Interviewer: How does a small binder grip a surface where greasy side chains lie among charges of both signs? That is the problem posed by this site on a NifU-family SUF system FeS assembly protein from an unclassified Microgenomates group organism.

The target is: MDLYRENLLDHYKNPRYFGKPETGASLVSEEINPSCGDSIGVAVKINRQQEISEIHFWGEGCIVSIAATSMLIEKVKAQKKLSKVLSLTQKDVFKLLGGKEAVPPARFTCALMGFEALKKVLSKVAAEKVKR

The starting minibinder, 63 residues long, is: NYSYSSRNSWRAFFYAAEYIFKTVKDKEEARRLGREKLEEFQRNGATNITEEDLEKLFDLFGV

The predicted pose of the binder on its target:
């Protein structure tokens, strides 16, 4: 926890790619935590090379949800390739936070909000490609 | 007085609040001391730390 606590604190206070995009054509999704009313939105654009060309997130969340989403979004941007991003799992999110044992069970839903929003937006990408 | 960069002051505030919330058992007193600490940091130039930040710390620590 201590090694990842400072990273978590930084990502909460300085969230990466934070803010709803102003330009159109982004695919968007939101995830809401029904127990506390928190929400995380994710927007992406995918280019012809099957790369994440833009990604943003926004929302109202606890420290864990904002920080975990910021770490995830930073990882997604660095990976670029859609195929790599699609292979991400809940385990990868917990790894960013220092492992599942570093996260109180009561915070598991918060920790995964950004991941669930990302999965939803990427499922829209797959649906659009099938229609073409 | 401290040299307050936004990252250093936020980290310092977090650790100060954590100490209060882990040692003061009465929730109303812990909240009061947390607000007092926020005001202290703000008076000392930590303009990047907000009431919203403190509210999220209350949530994180169950205060």
């Amino acid at each position: 926890m201590d090694l990842y606590r400072e990273n978590l604190l930084d990502h909460y206070k300085n969230p990466r790619y934070f803010g709803k995009p102003e330009t159109g054509a982004s695919l968007v999704s939101e995830e809401i935590n029904p127990s506390c009313g928190d929400s995380i939105g994710v927007a992406v654009k995918i280019n012809r090379q099957q790369e994440i060309s833009e990604i943003h997130f926004w929302g109202e969340g606890c420290i864990v949800s904002i920080a975990a989403t910021s770490m995830l979004i930073e990882k997604v941007k660095a990976q670029k390739k859609l195929s790599k991003v699609l292979s991400l799992t809940q385990k990868d999110v917990f790894k960013l936070l220092g492992g599942k044992e570093a996260v109180p069970p009561a915070r598991f839903t918060c920790a995964l909000m950004g991941f669930e929003a990302l999965k939803k937006v990427l499922s829209k990408v797959a649906a659009e490609k099938v229609k073409r | 007085n401290y040299s307050y960069s936004s990252r250093n002051s936020w980290r310092a505030f977090f650790y100060a609040a954590e100490y209060i919330f882990k040692t003061v058992k009465d929730k109303e007193e812990a909240r009061r001391l947390g607000r007092e600490k926020l005001e202290e940091f703000q008076r000392n130039g930590a303009t990047n730390i907000t009431e919203e930040d403190l509210e999220k710390l209350f949530d994180l620590f169950g205060v």

Designer: Every structure and binding effect here is predicted from modelled interfaces, not measured. The binder's first helix lies against the target's Arg5, Glu6, Leu9, Tyr12 and Lys13. Its third helix also meets target Tyr12 and Lys13, and extends to Ile63 and Arg107. Each candidate is built from and compared with the reference, the best design so far.

Interviewer: What does Arg7Phe/Glu18Asp/Asp59Gly do?

Designer: It is predicted to diminish binding. Phe7 gains packing against target Leu9 and Asp10, but the shorter Asp18 loses the salt bridge to target Arg5, and Gly59 gives up both a salt bridge and a backbone hydrogen bond to target Arg107. The new packing probably cannot repay those losses.

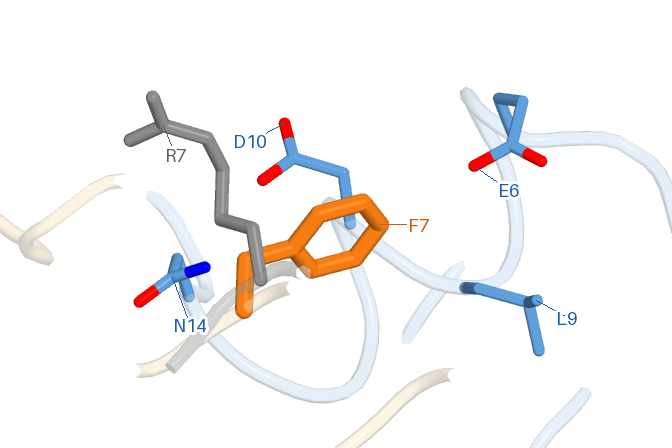
Arg7Phe near target Glu6, Leu9, Asp10 and Asn14, with the old side chain gray, the new one orange and target residues blue. Here and below, any dashes link polar atoms that lie close in one sampled model; the description keeps to bonds found in a majority of the models.

Interviewer: And Phe14Leu/Asn44Arg/Lys56Phe?

Designer: That candidate is inferior by the score, and it docks differently. Leu14 keeps target Leu9 but trades Arg5 for Tyr12 and Ile63. Phe56 lies against target Ile63, Val64 and Pro104, abandoning the lysine's packing on Tyr12 and its hydrogen bond to the Gly61 backbone. Binder position 44 stays clear of the target.

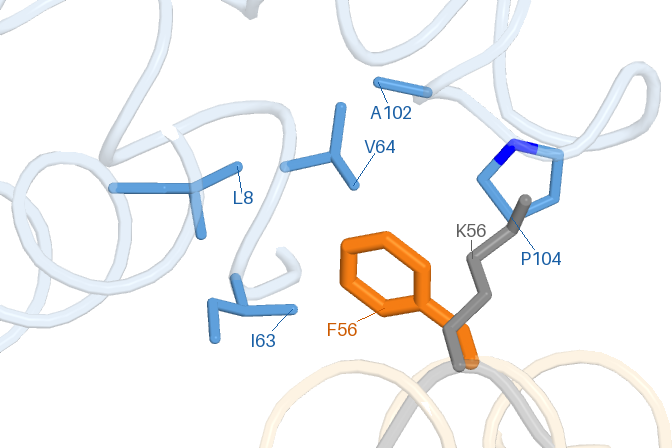
Lys56Phe with target Ile63, Val64 and Pro104.

Interviewer: How about Glu18Arg/Asp53Glu/Leu60Tyr?

Designer: It is expected to hurt badly, and no reliable binding arrangement emerges. Arg18 would put a positive charge by target Arg5, while Glu53 lengthens a side chain that already reaches target Tyr12 and Lys13. Tyr60 brings a hydroxyl toward a greasy patch. Any of them could be responsible.

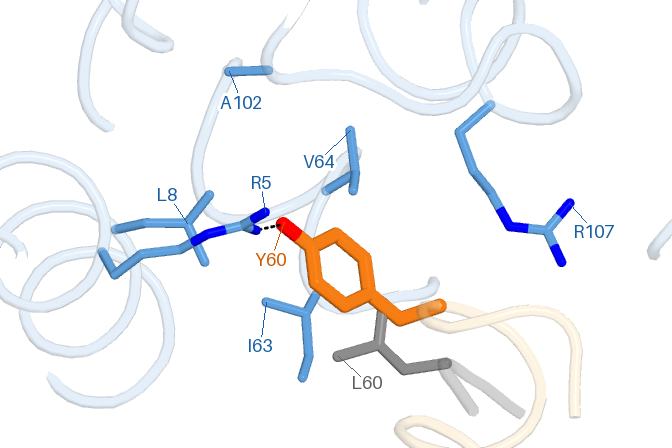
Leu60Tyr among target Leu8, Ile63, Val64 and Arg107.

Interviewer: What about Phe14Trp alone?

Designer: It is predicted to be very harmful, leaving the binder's placement uncertain. Phe14, in the first helix, rests on target Arg5 and Leu9, and I infer that the larger indole does not fit there.

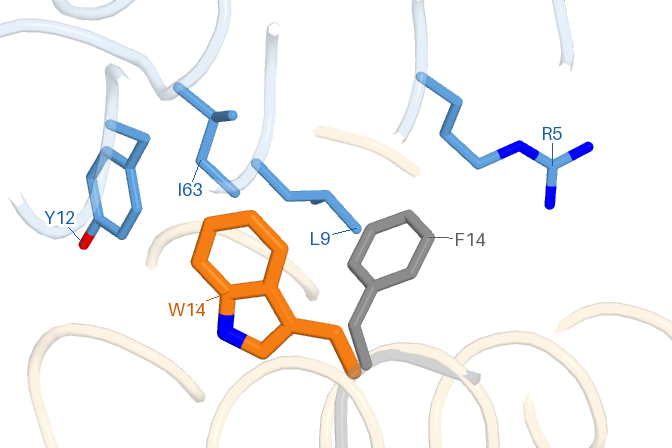
Phe14Trp beside target Arg5, Leu9, Tyr12 and Ile63.

Interviewer: And Leu60Phe?

Designer: This is predicted to boost binding, and it becomes the reference. Leu60, in the third helix, only grazes target Ile63, Val64 and Arg107. Phenylalanine settles against Leu8, Ile63 and Val64, apparently filling a hydrophobic space that leucine leaves partly empty.

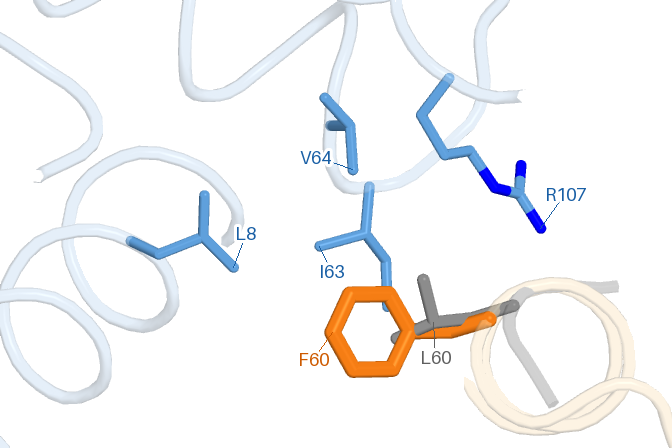
Leu60Phe with target Leu8, Ile63, Val64 and Arg107.

Interviewer: Where does Trp10Tyr/Asp53Gln/Leu57Met land?

Designer: It is far inferior by the score, with no trustworthy complex. Trp10 covers target Leu9, Tyr12 and Lys13 and hydrogen-bonds to the Leu9 backbone, a geometry tyrosine may not reproduce. Gln53 lacks the charge that pairs with target Lys13, and Met57 alters a contact with target Ile63. Their effects cannot be separated.

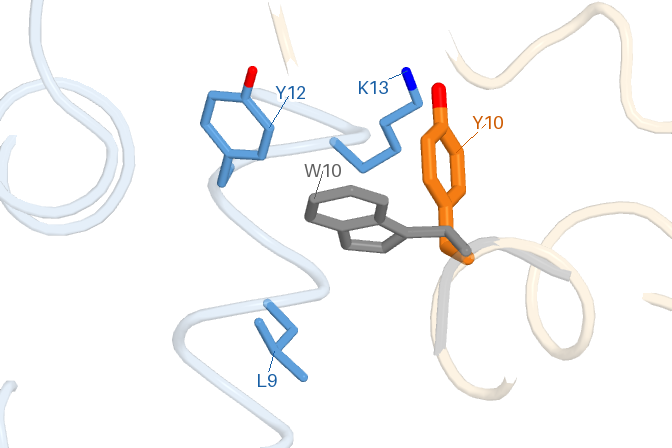
Trp10Tyr beside target Leu9, Tyr12 and Lys13.

Interviewer: What follows from Tyr15Ile/Ile49Tyr/Lys56Trp?

Designer: Binding is predicted to diminish sharply, and the docking becomes unreliable. Ile15 cannot make the tyrosine's hydrogen bond to target Glu6. Trp56 replaces a slender, flexible contact with target Tyr12, Gly61 and Ile63, and Tyr49 enlarges a loop residue that only brushes target Lys13. Crowding may add to the lost bonding.

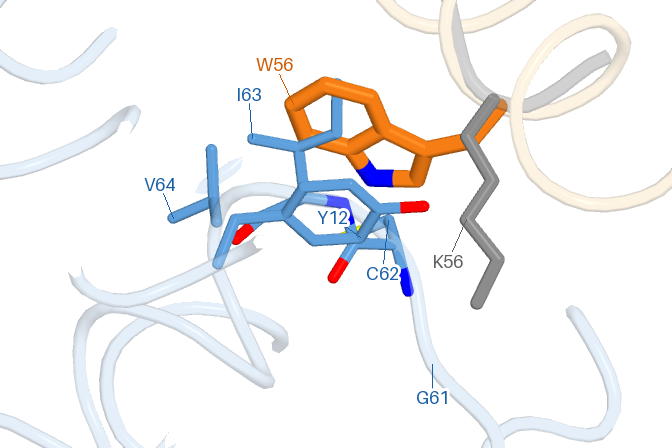
Lys56Trp near target Tyr12, Gly61 and Ile63.

Interviewer: And Glu18Lys/Ile49Met/Glu52Asp?

Designer: They are expected to hurt considerably. Lys18 loses the salt bridge to target Arg5, and binder Phe14 slips off that arginine too. Met49 makes no lasting contact. Asp52 skims target Tyr12 and no longer crowds the like-charged Glu60, but any relief seems outweighed, plausibly by the charge reversal at 18.

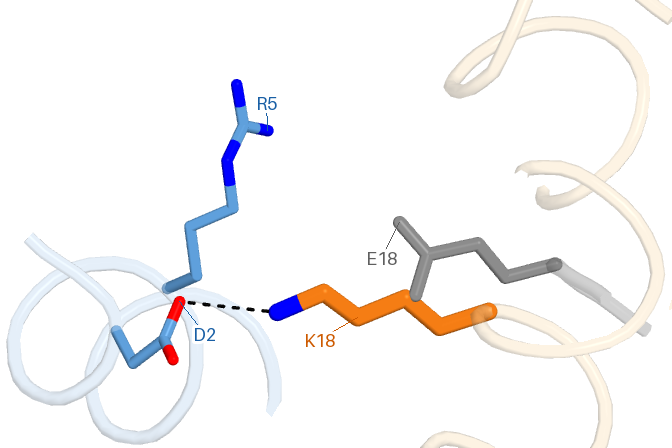
Glu18Lys near target Asp2 and Arg5.

Interviewer: What does Val24Thr do?

Designer: It is predicted to be harmless, with no real gain, so the reference stays. Neither side chain at this binder loop position holds a contact with the target.

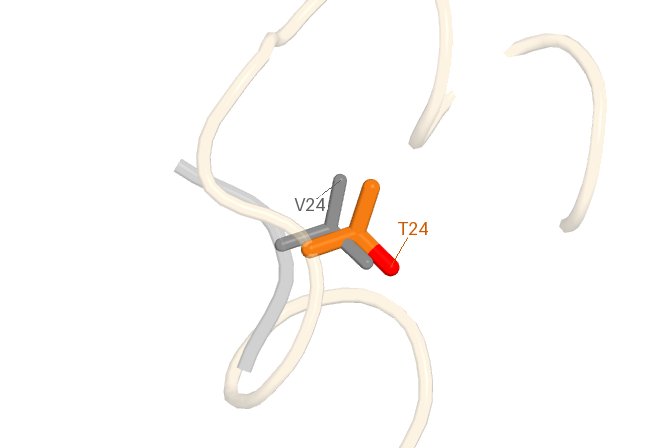
Val24Thr, with no target residue close enough to draw.

Interviewer: And Phe61Tyr?

Designer: That is predicted to be harmful. In the third helix, Phe61 has no steady contact, and tyrosine merely grazes target Arg5. Binder Asp53 gains packing on target Lys13, but binder Trp10 loses its packing on target Leu9. The hydroxyl may disturb the fit indirectly.

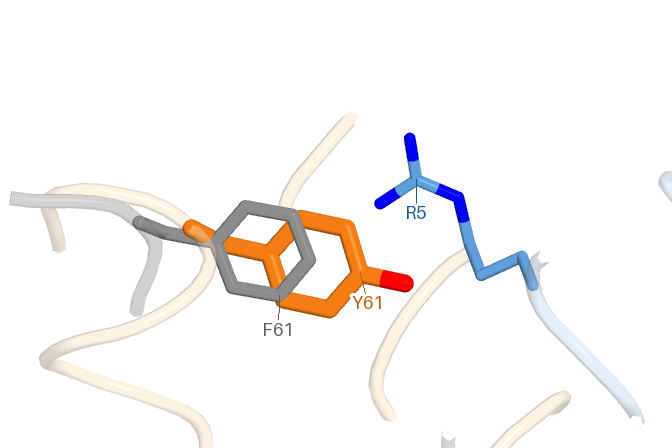
Phe61Tyr beside target Arg5.

Interviewer: How does Phe14Thr/Tyr19Glu/Asn48Lys fare?

Designer: It is far superior by the score and becomes the reference. Thr14 keeps target Leu9 but releases Arg5, which binder Phe60 now packs against. Binder Glu18 gains packing on target Met1, and binder Asp53 on target Lys13. Glu19 makes no steady contact, and Lys48 preserves the backbone hydrogen bond to target Lys13. A smaller residue at 14 may let its neighbors settle closer, but no change here is isolated.

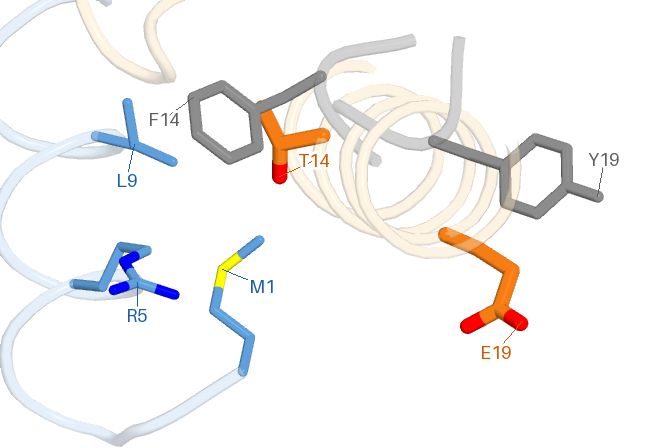
Phe14Thr and Tyr19Glu, shown with target Met1, Arg5 and Leu9.

Interviewer: What about Tyr15Asn/Glu18Phe/Leu57Tyr?

Designer: It is predicted to be very harmful, and no dependable arrangement is found. Asn15 is probably too short to match the tyrosine's hold on target Met1 and Glu6. Phe18 cannot form a salt bridge with target Arg5, and Tyr57 adds bulk where leucine meets target Ile63.

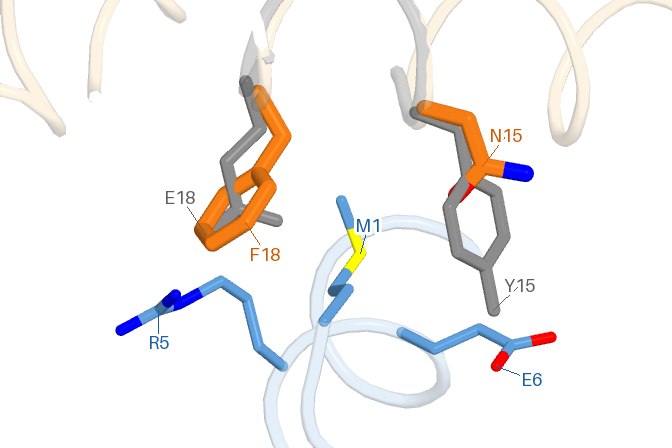
Tyr15Asn and Glu18Phe near target Met1, Arg5 and Glu6.

Interviewer: And Arg11Phe/Lys56Tyr/Phe60Leu?

Designer: These are expected to hurt greatly, and the binder's position becomes uncertain. Phe11 removes the charge paired with target Glu6, and Tyr56 removes the amine that bonds to the target Gly61 backbone. Leu60 gives up a ring that by now touches target Arg5, Leu8, Leu9, Ile63 and Val64.

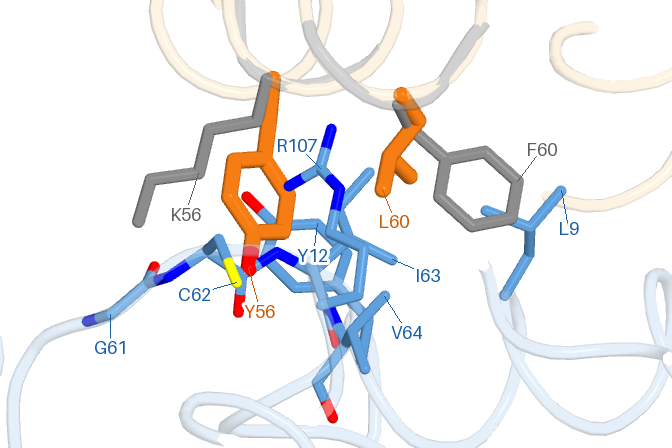
Phe60Leu and Lys56Tyr with target Leu9, Tyr12, Gly61, Ile63 and Val64.

Interviewer: What does Val24Thr do on this reference?

Designer: Again it is predicted to be harmless, and it is not kept. The loop residue still sits away from the interface.

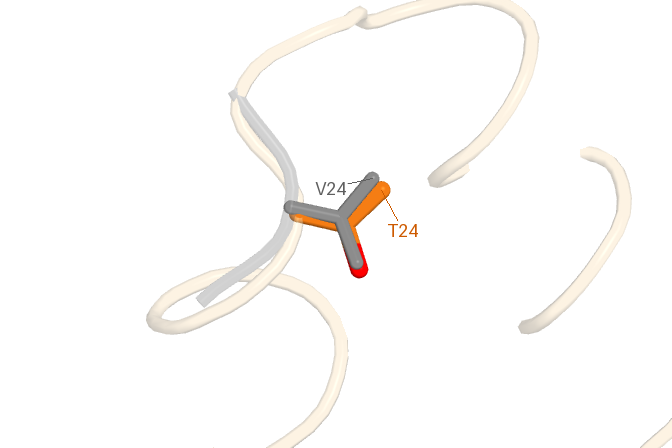
Val24Thr, again with no target residue near enough to show.

Interviewer: And Asn8Glu?

Designer: It is predicted to diminish binding steeply. Asn8, in the first helix, has no steady contact, whereas Glu8 touches target Gly98 in a shifted complex. Binder Arg11 loses its packing on target Glu6, and binder Tyr15 loses both its packing on target Met1 and its hydrogen bond to Glu6. The contacts do not reveal why the binder moves.

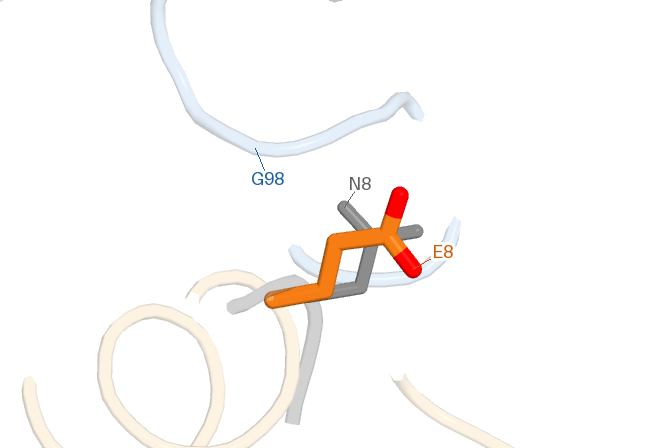
Asn8Glu with target Gly98.

Interviewer: How about Gly34Ala/Lys48Asp/Lys56Gly?

Designer: That is far inferior by the score, with no convincing placement. Gly56 strips away the side chain that meets target Tyr12, Gly61 and Ile63, and may loosen the helix. That looks the likeliest cause, though unproven, since binder position 48 bonds to target Lys13 through backbone and position 34 makes no contact.

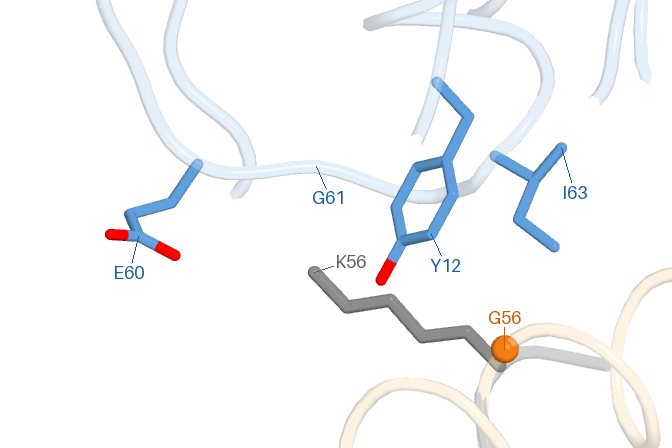
Lys56Gly near target Tyr12, Glu60, Gly61 and Ile63.

Interviewer: What does Leu57Ile do?

Designer: It is expected to hurt substantially. The contact with target Ile63 disappears and the binder shifts. Isoleucine is as greasy as leucine but branches nearer the backbone, so shape seems to matter here.

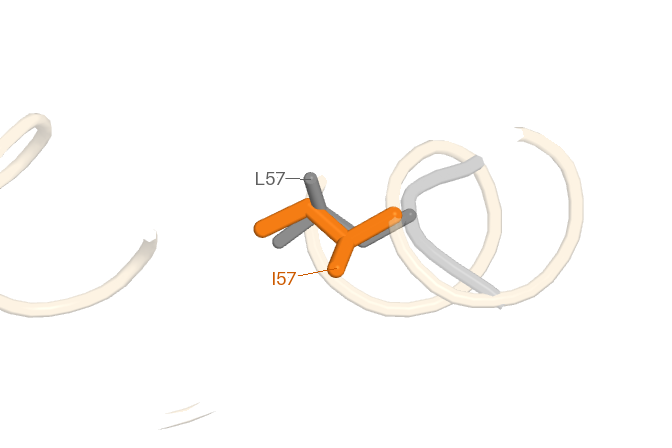
Leu57Ile, with no target residue close enough to draw.

Interviewer: And Asp53Gly?

Designer: It is predicted to be very harmful, and the binder docks differently. Asp53 packs against target Tyr12 and Lys13, hydrogen-bonding to the first and forming a salt bridge with the second. Glycine keeps none of this, which suggests that the aspartate anchors the third helix.

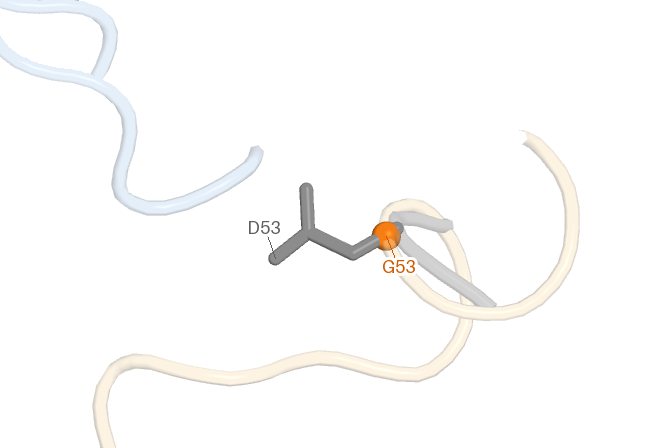
Asp53Gly, with no target residue within drawing range.

Interviewer: Which design comes out best overall?

Designer: The one carrying Phe14Thr/Tyr19Glu/Asn48Lys/Leu60Phe. It is far superior to the start by the score, and its interface is predicted with confidence.

Its sequence is: NYSYSSRNSWRAFTYAAEEIFKTVKDKEEARRLGREKLEEFQRNGATKITEEDLEKLFDFFGV

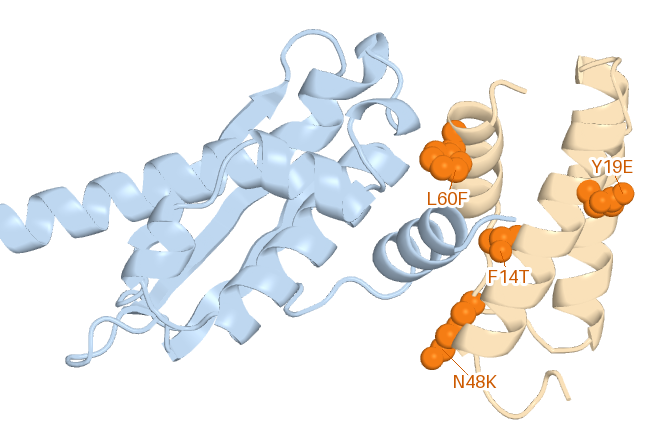
The whole final complex, with the target pale blue, the binder pale orange and side chains that differ from the start as orange spheres.

Interviewer: So what does this target want from a binder?

Designer: The predictions favor a closely fitted hydrophobic center: binder Phe60 against target Leu8, Leu9, Ile63 and Val64, Leu57 against Ile63, and Trp10 across Leu9, Tyr12 and Lys13. They also favor a small threonine at binder position 14, though only as tested alongside Glu19 and Lys48.

Around that center they favor matched polar partners, most directly binder Asp53 with target Tyr12 and Lys13. Evidence from combined changes supports keeping binder Glu18 for target Arg5, Arg11 and Tyr15 for target Glu6, Lys56 for the target Gly61 backbone, and Asp59 for target Arg107.

They argue against tryptophan at binder position 14, isoleucine at 57, glycine at 53, tyrosine at 61 and glutamate at 8. Candidates with a positive charge at 18 or an aromatic ring at 56 also fare poorly, so added greasy surface seems to pay only where it fits and leaves the polar partners in place.